Refining a minibinder against a DUF2299 protein

The surface this binder covers is a patch of strands, largely hydrophobic, bordered by loops and helices that carry polar and charged side chains. It belongs to a DUF2299 domain-containing protein from the TACK group of archaea. Every structure and outcome here is computed rather than measured.

Target sequence: MNASRMRDNVERWLIHEGLKFEDIKNPENTFQILVKHAGPAGVPVEIFEPKAQQGVLVIGSKVNMKNNQIARYLGFSEDEKAKFEKKVADYCYTIQAINKNTTEDGKRKIGVYVVLDKEGNINQQELFDAMDRVSEMHEKTARFLMKTF

Starting binder, 92 residues: SEAEREAAFLKEARRLLQALIFQIQLQGLDPAGVKVAAIRSFEQIREASERIGFPPNSSPKFNADESERRVLSLDDVDEQIAALQEIIGAMS

Predicted structure:
């Protein structure tokens, strides 16, 4: 019931703002929504509630590494990869983003996340403020990657 | 008012604790990683206290080292949340 109510609220607020979205199947989440083109830069933003932590709403974005950056990363030694991962994690900390990096279908992605507490009775403004913050984190991280490579 | 500042701080502190728990689960942190994440979360809570102005007085008297050791000795995530909430309550 609470998960269904939150998902319905998010859907209603996205529709009200005129944003297109799609549901993503992920067994680790009670629901997951993808907004492919959020904010002025049109970055992808995901919104989800983890099954393991149903008291929160998570807003995130995955920064795609460019093909030349991926090629250089794959050429790194294990020590160089560890140093790169630490640099990314430390940068994400300075911008107050939770970081998780993944490889999906041969693409390396730098995930940045913020968390909202559902006890605070999340409203539309809080959701969109979080989406704007994640969009900013996405762009800052993309610039950091350009500078690093 | 002080009551408004307290409510704002406790809301933000709870959000940061929930974010720590999410991070621990998302990243699959081992005990050393949990320690680093917890230290960073306590730094963010202290920064929020300063920004919001609660507790009053400019220098929060938070014993981060002792608090980190107590939290990091716990295996259960729910116990970690409870311990962090007690530590935050003690900051007032």
């Amino acid at each position: 019931m609470n998960a269904s109510r939150m998902r319905d609220n998010v859907e209603r607020w996205l529709i009200h703002e005129g944003l297109k979205f799609e549901d993503i199947k992920n067994p680790e989440n009670t629901f997951q929504i993808l907004v492919k083109h959020a904010g002025p830069a049109g970055v992808p933003v995901e919104i989800f509630e983890p099954k393991a932590q149903q008291g929160v709403l998570v807003i995130g974005s995955k920064v795609n590494m460019k093909n030349n950056q991926i090629a250089r990363y794959l050429g790194f030694s294990e020590d160089e990869k560890a140093k790169f991962e630490k640099k990314v994690a430390d940068y994400c900390y300075t911008i107050q983003a939770i970081n998780k990096n993944t490889t999906e279908d041969g693409k390396r992605k730098i995930g940045v996340y913020v968390v909202l507490d559902k006890e605070g009775n999340i409203n539309q403004q809080e959701l969109f403020d979080a989406m704007d913050r994640v969009s900013e984190m996405h762009e800052k991280t993309a610039r950091f990657l350009m500078k690093t490579f | 008012s002080e009551a408004e500042r307290e409510a704002a701080f406790l809301k933000e502190a709870r959000r940061l604790l929930q974010a720590l728990i999410f991070q621990i689960q998302l990243q699959g942190l081992d005990p050393a990683g949990v320690k680093v994440a917890a230290i960073r979360s306590f730094e963010q809570i202290r920064e929020a206290s300063e920004r919001i102005g609660f507790p009053p007085n400019s220098s929060p008297k938070f014993n981060a080292d002792e608090s980190e050791r107590r939290v990091l000795s716990l295996d259960d995530v729910d116990e970690q949340i409870a311990a962090l909430q007690e530590i935050i309550g003690a900051m007032s």

The binder lays its first helix across the strands, while its second helix meets the target's Asp90 and Tyr93. Each mutant is built on the working design, meaning the best so far, and compared with it.

If the binder undergoes Ala19Asp, its complex with the target is predicted to form less readily. Ala19, in the first helix, rests on the target's Val115. The aspartate touches the target's Ile98 instead, and the binder's Arg15 loses its hold on Val115. A charge is probably a poor fit among these greasy side chains.

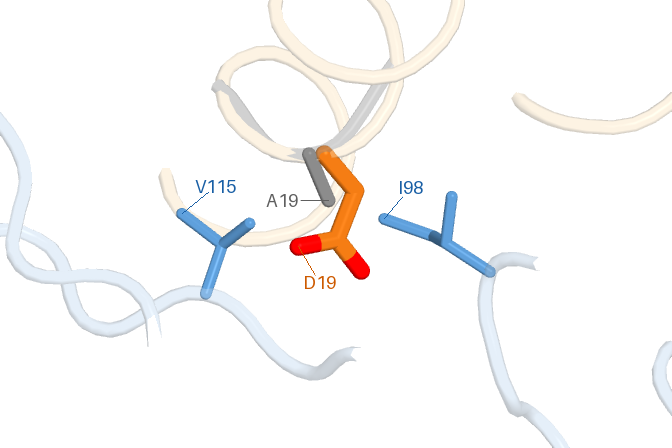
Ala19Asp beside the target's Ile98 and Val115, with the old side chain gray, the new one orange and target residues blue. In every panel, a dashed line is a polar contact in that particular model; a bond that most other predictions lack is treated as absent in the text.

Relative to the working design, a mutant combining Phe22Trp, Gln27Arg, Arg40Gly and Gln44Leu is predicted to bind worse. Tryptophan keeps the phenylalanine's contacts in the target's hydrophobic patch. However, Arg27 loses the hydrogen bond to the backbone of the target's Asn99, Gly40 gives up a salt bridge to Asp90 and packing on Tyr93, and Leu44 makes no lasting contact. Those losses may explain the result, though no change is tested alone.

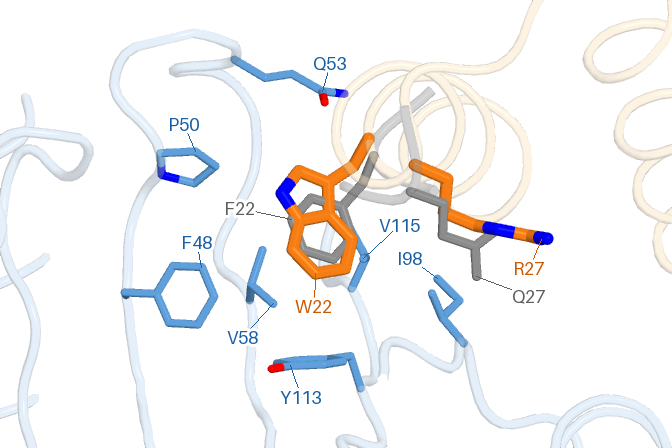
Phe22Trp and Gln27Arg with target residues including Phe48, Ile98 and Tyr113.

Arg15Tyr, Phe22Leu, Gln23Tyr and Gln27Asn together give a far worse predicted binder. The binder shifts on the target. Leu22 still reaches the target's Val58 and Val115, but no longer Phe48, Pro50, Ile98 or Tyr113. Tyr15 loses the hydrogen bond to Val115's backbone, while Tyr23 adds packing on Asn99 and Asn27 keeps its bond there. An underfilled hydrophobic patch is one plausible cause.

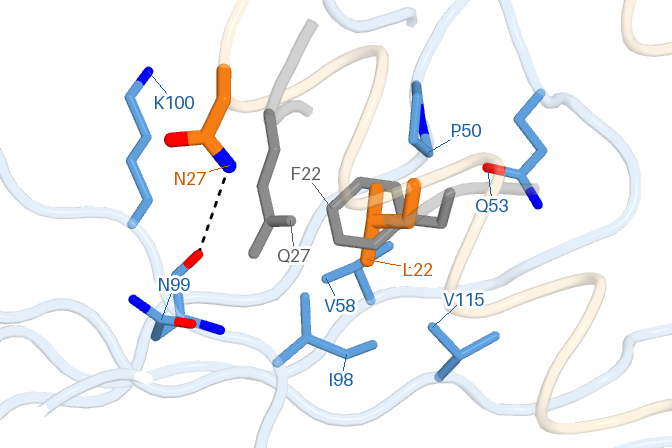
Phe22Leu and Gln27Asn with target residues including Val58, Asn99 and Val115.

With Leu26Gly, the complex is expected to form about as readily as before. Leu26, late in the first helix, packs against the target's Lys100 and Tyr113 and makes a backbone hydrogen bond to Lys100. Glycine only grazes that lysine, so these contacts appear dispensable.

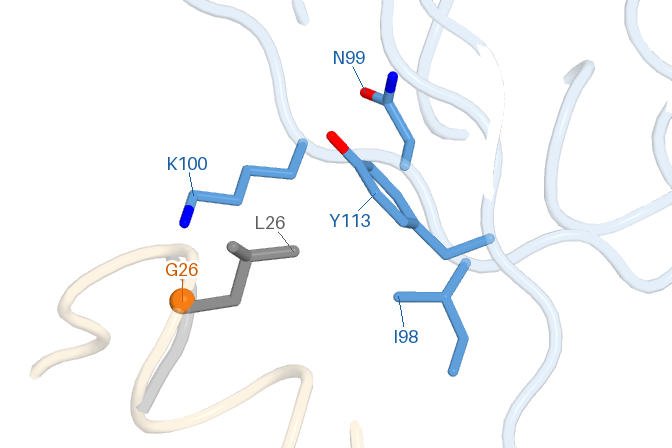
Leu26Gly near the target's Lys100 and Tyr113.

Against the working design, the combination of Arg15Tyr, Ala19Val, Ile21Ala and Glu43Tyr is modelled to bind worse. Val19 adds contact with the target's Ile98, but Tyr15 and Ala21 hardly reach their former partners, Val115 and Gln53, and Tyr43 loses the hydrogen bond to Tyr93. Salt bridges to the target's Glu126 and Asp90 also disappear. The losses are too scattered to blame on one change.

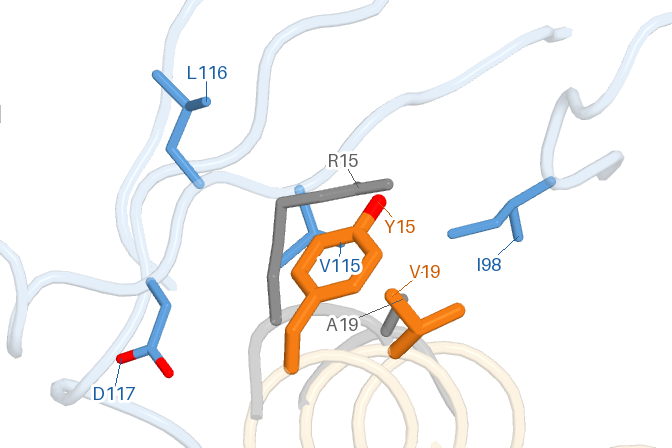
Arg15Tyr and Ala19Val near the target's Ile98, Val115 and Asp117.

Phe22Tyr is predicted to be a roughly neutral change. The ring still packs on the target's Phe48, Pro50, Val58 and Val115 and keeps its backbone hydrogen bond to Gln53, though it loses Ile98 and Tyr113. The patch seems to tolerate a hydroxyl as long as the aromatic ring remains.

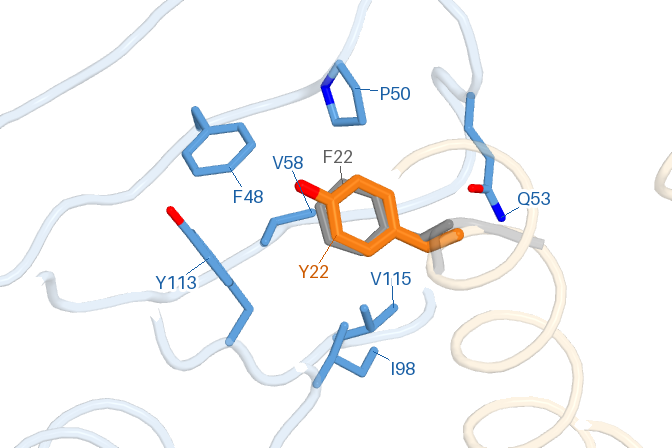
Phe22Tyr among target residues including Phe48, Pro50, Val58 and Val115.

If the binder takes on Arg14Pro, the complex is predicted to form about as readily. Arg14 packs on the target's Asp117 and Glu119 and forms a salt bridge with Asp117, whereas proline scarcely makes contact. The binder's Arg15 leaves Val115 and pairs with the target's Asp117 and Glu126, which may compensate, even though proline usually strains a helix.

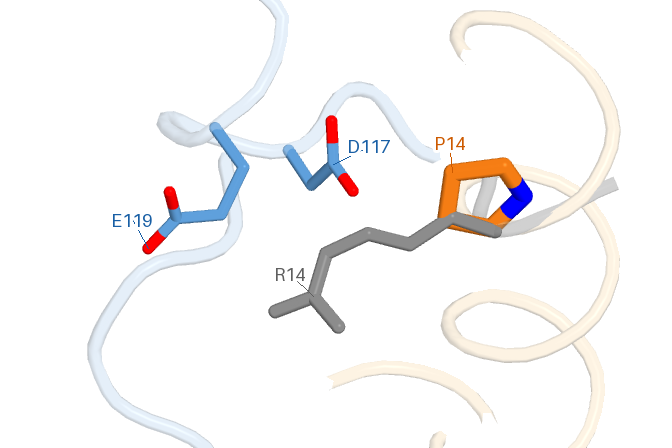
Arg14Pro beside the target's Asp117 and Glu119.

Compared with the working design, a mutant carrying Lys11Tyr, Arg14Lys, Ile21Gln and Leu26Asp is expected to bind far worse. Tyr11 loses the salt bridge to the target's Glu126, and Asp26 loses packing on Tyr113. Gln21 still touches Gln53, but the binder's Arg15 and Gln18 lose hydrogen bonds to Val115 and Gln53. Lys14 pairs with both Asp117 and Glu119, and Asp26 with Lys100, so new salt bridges are no guarantee of a gain.

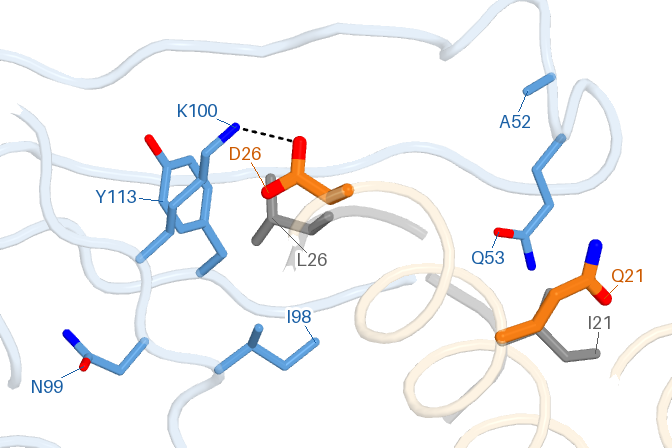
Leu26Asp and Ile21Gln with target residues including Gln53, Lys100 and Tyr113.

Gln18Leu, Ile21Leu, Phe22Ser and Leu26Asp together make a far worse predicted binder. It cannot be placed reliably on the target, so its contacts are unknown. Leucine cannot reproduce Gln18's side-chain hydrogen bond to the target's Gln53, and serine is small and polar where Phe22 fills a hydrophobic space. Either could contribute.

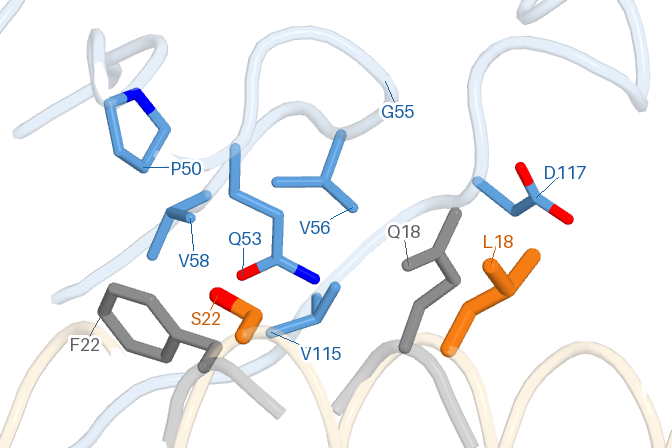
Phe22Ser and Gln18Leu laid onto the earlier design's pose, near the target's Gln53, Val56 and Val58.

With Phe22Glu alone, the complex is predicted to form far less readily. Again no dependable binding position emerges. Replacing the ring would put a carboxylate among the target's Phe48, Val58 and Val115, where shedding its water is likely to be costly.

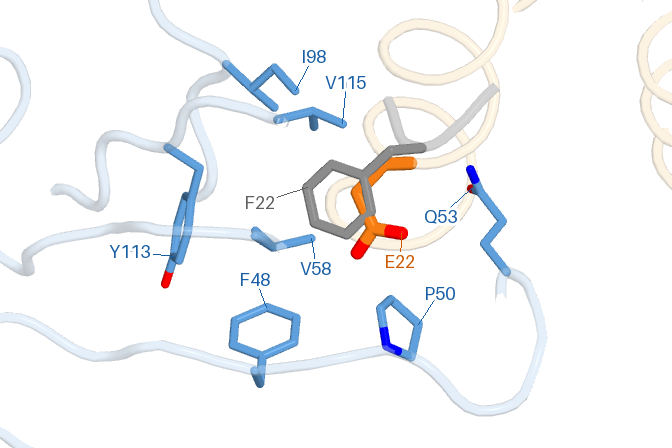
Phe22Glu with target residues including Phe48, Val58 and Val115.

Relative to the working design, Phe22Pro is modelled to bind far worse. Its placement is also uncertain. Proline is nonpolar, but it lacks the ring's reach and may bend the first helix where it crosses the target's strands.

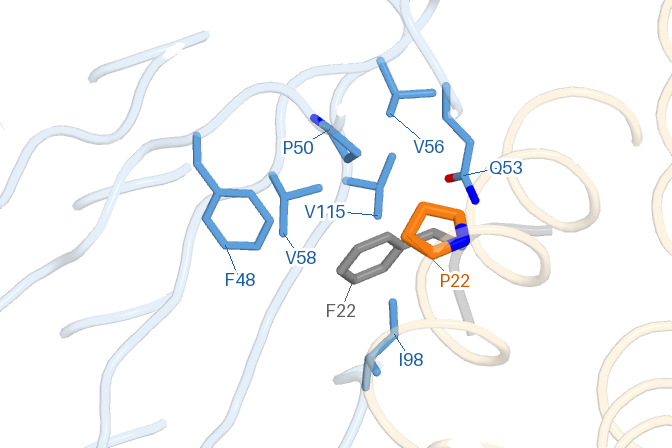
Phe22Pro with target residues including Phe48, Pro50 and Val58.

Gly89Ala gives a better predicted binder and becomes the working design. This position, in the binder's fourth helix, has no steady target contact before or after, and the binder's Arg15 even loses packing on the target's Val115. The contacts do not explain the gain. Alanine favors helices more than glycine does, so it may steady the fold.

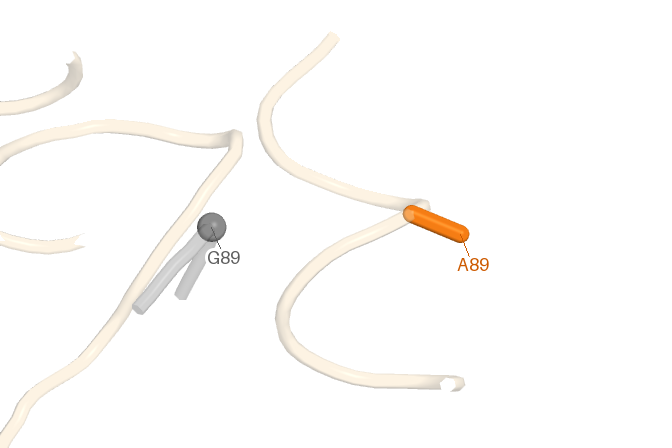
Gly89Ala with the old binder laid onto the new pose and no target residue close enough to draw.

If this design also undergoes Leu17Ala, Ile39Arg, Gln44His and Ser73Ala, the complex is predicted to form more readily, and all four are carried forward. Gln44, in the second helix, only brushes the target's Tyr93 and Gln96. His44 packs on both and hydrogen bonds to Tyr93's backbone, while the other changed positions stay off the target. The binder's Gln27 gains a bond to Asn99, though Glu43 loses its bond to Tyr93 and Phe22 its contact with Ile98. Histidine is a plausible contributor, but its share is not isolated.

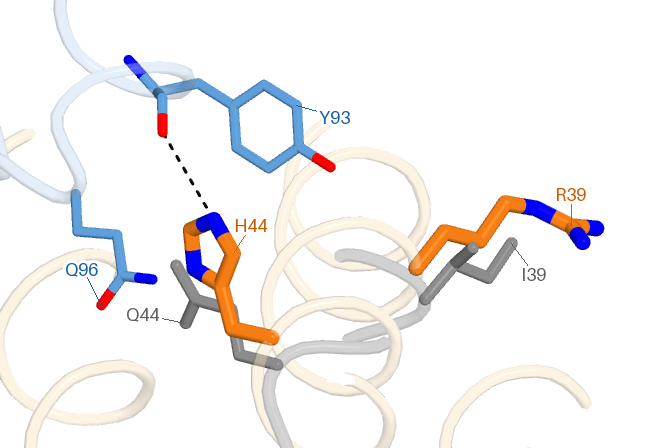
Gln44His and Ile39Arg with the target's Tyr93 and Gln96.

Against this new working design, Ala19Trp is expected to bind far worse. Where alanine touches only the target's Val115, tryptophan spreads over Gln96, Ala97 and Ile98 as well, and the binder's His44 loses its hydrogen bond to Tyr93's backbone. Despite the added contact, the bulk may keep the helices from seating well.

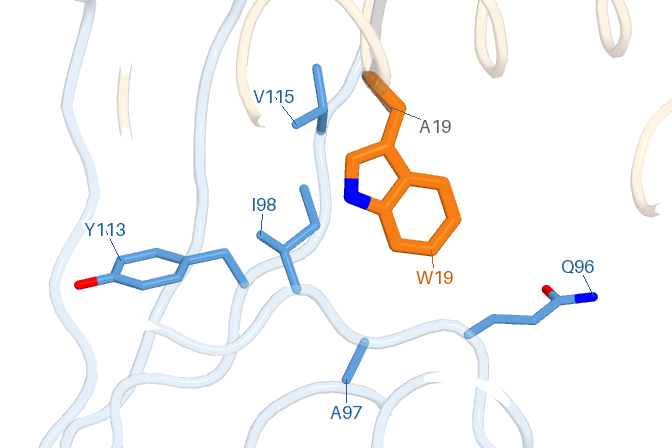
Ala19Trp near the target's Gln96, Ala97, Ile98 and Val115.

Arg14Glu, Gln18Tyr, Ile21Val and Gln23Phe together yield a far worse predicted binder. No trustworthy arrangement of the complex is found. Glu14 would face the target's acidic Asp117 and Glu119, and larger rings would have to fit where Gln18 meets Gln53 and Gln23 meets Ile98. Repulsion and crowding are possible causes, but cannot be separated.

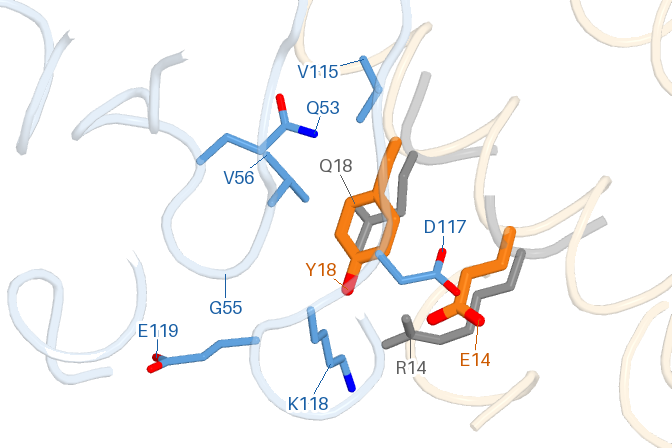
Gln18Tyr and Arg14Glu with target residues including Gln53, Asp117 and Glu119.

The best design overall carries Leu17Ala, Ile39Arg, Gln44His, Ser73Ala and Gly89Ala. It is predicted to bind far better than the starting design, with a confidently modelled interface.

Final binder: SEAEREAAFLKEARRLAQALIFQIQLQGLDPAGVKVAARRSFEHIREASERIGFPPNSSPKFNADESERRVLALDDVDEQIAALQEIIAAMS

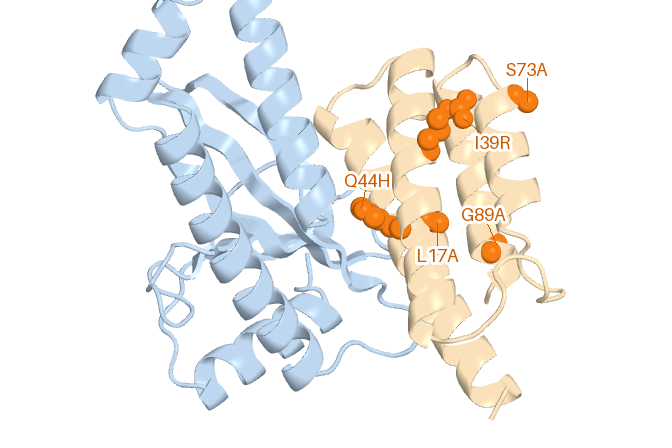
The final complex, with the target pale blue, the binder pale orange and side chains that differ from the start as orange spheres.

For this target, the predictions favor an aromatic ring at binder position 22, either phenylalanine or tyrosine, set against the target's Phe48, Pro50, Val58 and Val115. They also favor a small residue at position 19, where alanine outperforms both aspartate and tryptophan.

Around that core, the best design keeps Gln18 bonded to the target's Gln53, Gln27 to Asn99, and Arg15 to the backbone of Val115. Lys11, Arg14 and Arg40 meet the target's acidic Glu126, Asp117 and Asp90, and His44 rests on Tyr93 and Gln96. Most of these are tested only in combination, so their individual worth is uncertain, and Arg14 and Leu26 can each be replaced with little predicted effect. Away from the interface, alanine is preferred to glycine at binder position 89. The predictions argue most clearly against glutamate or proline at position 22, and against negative charge or great bulk at position 19.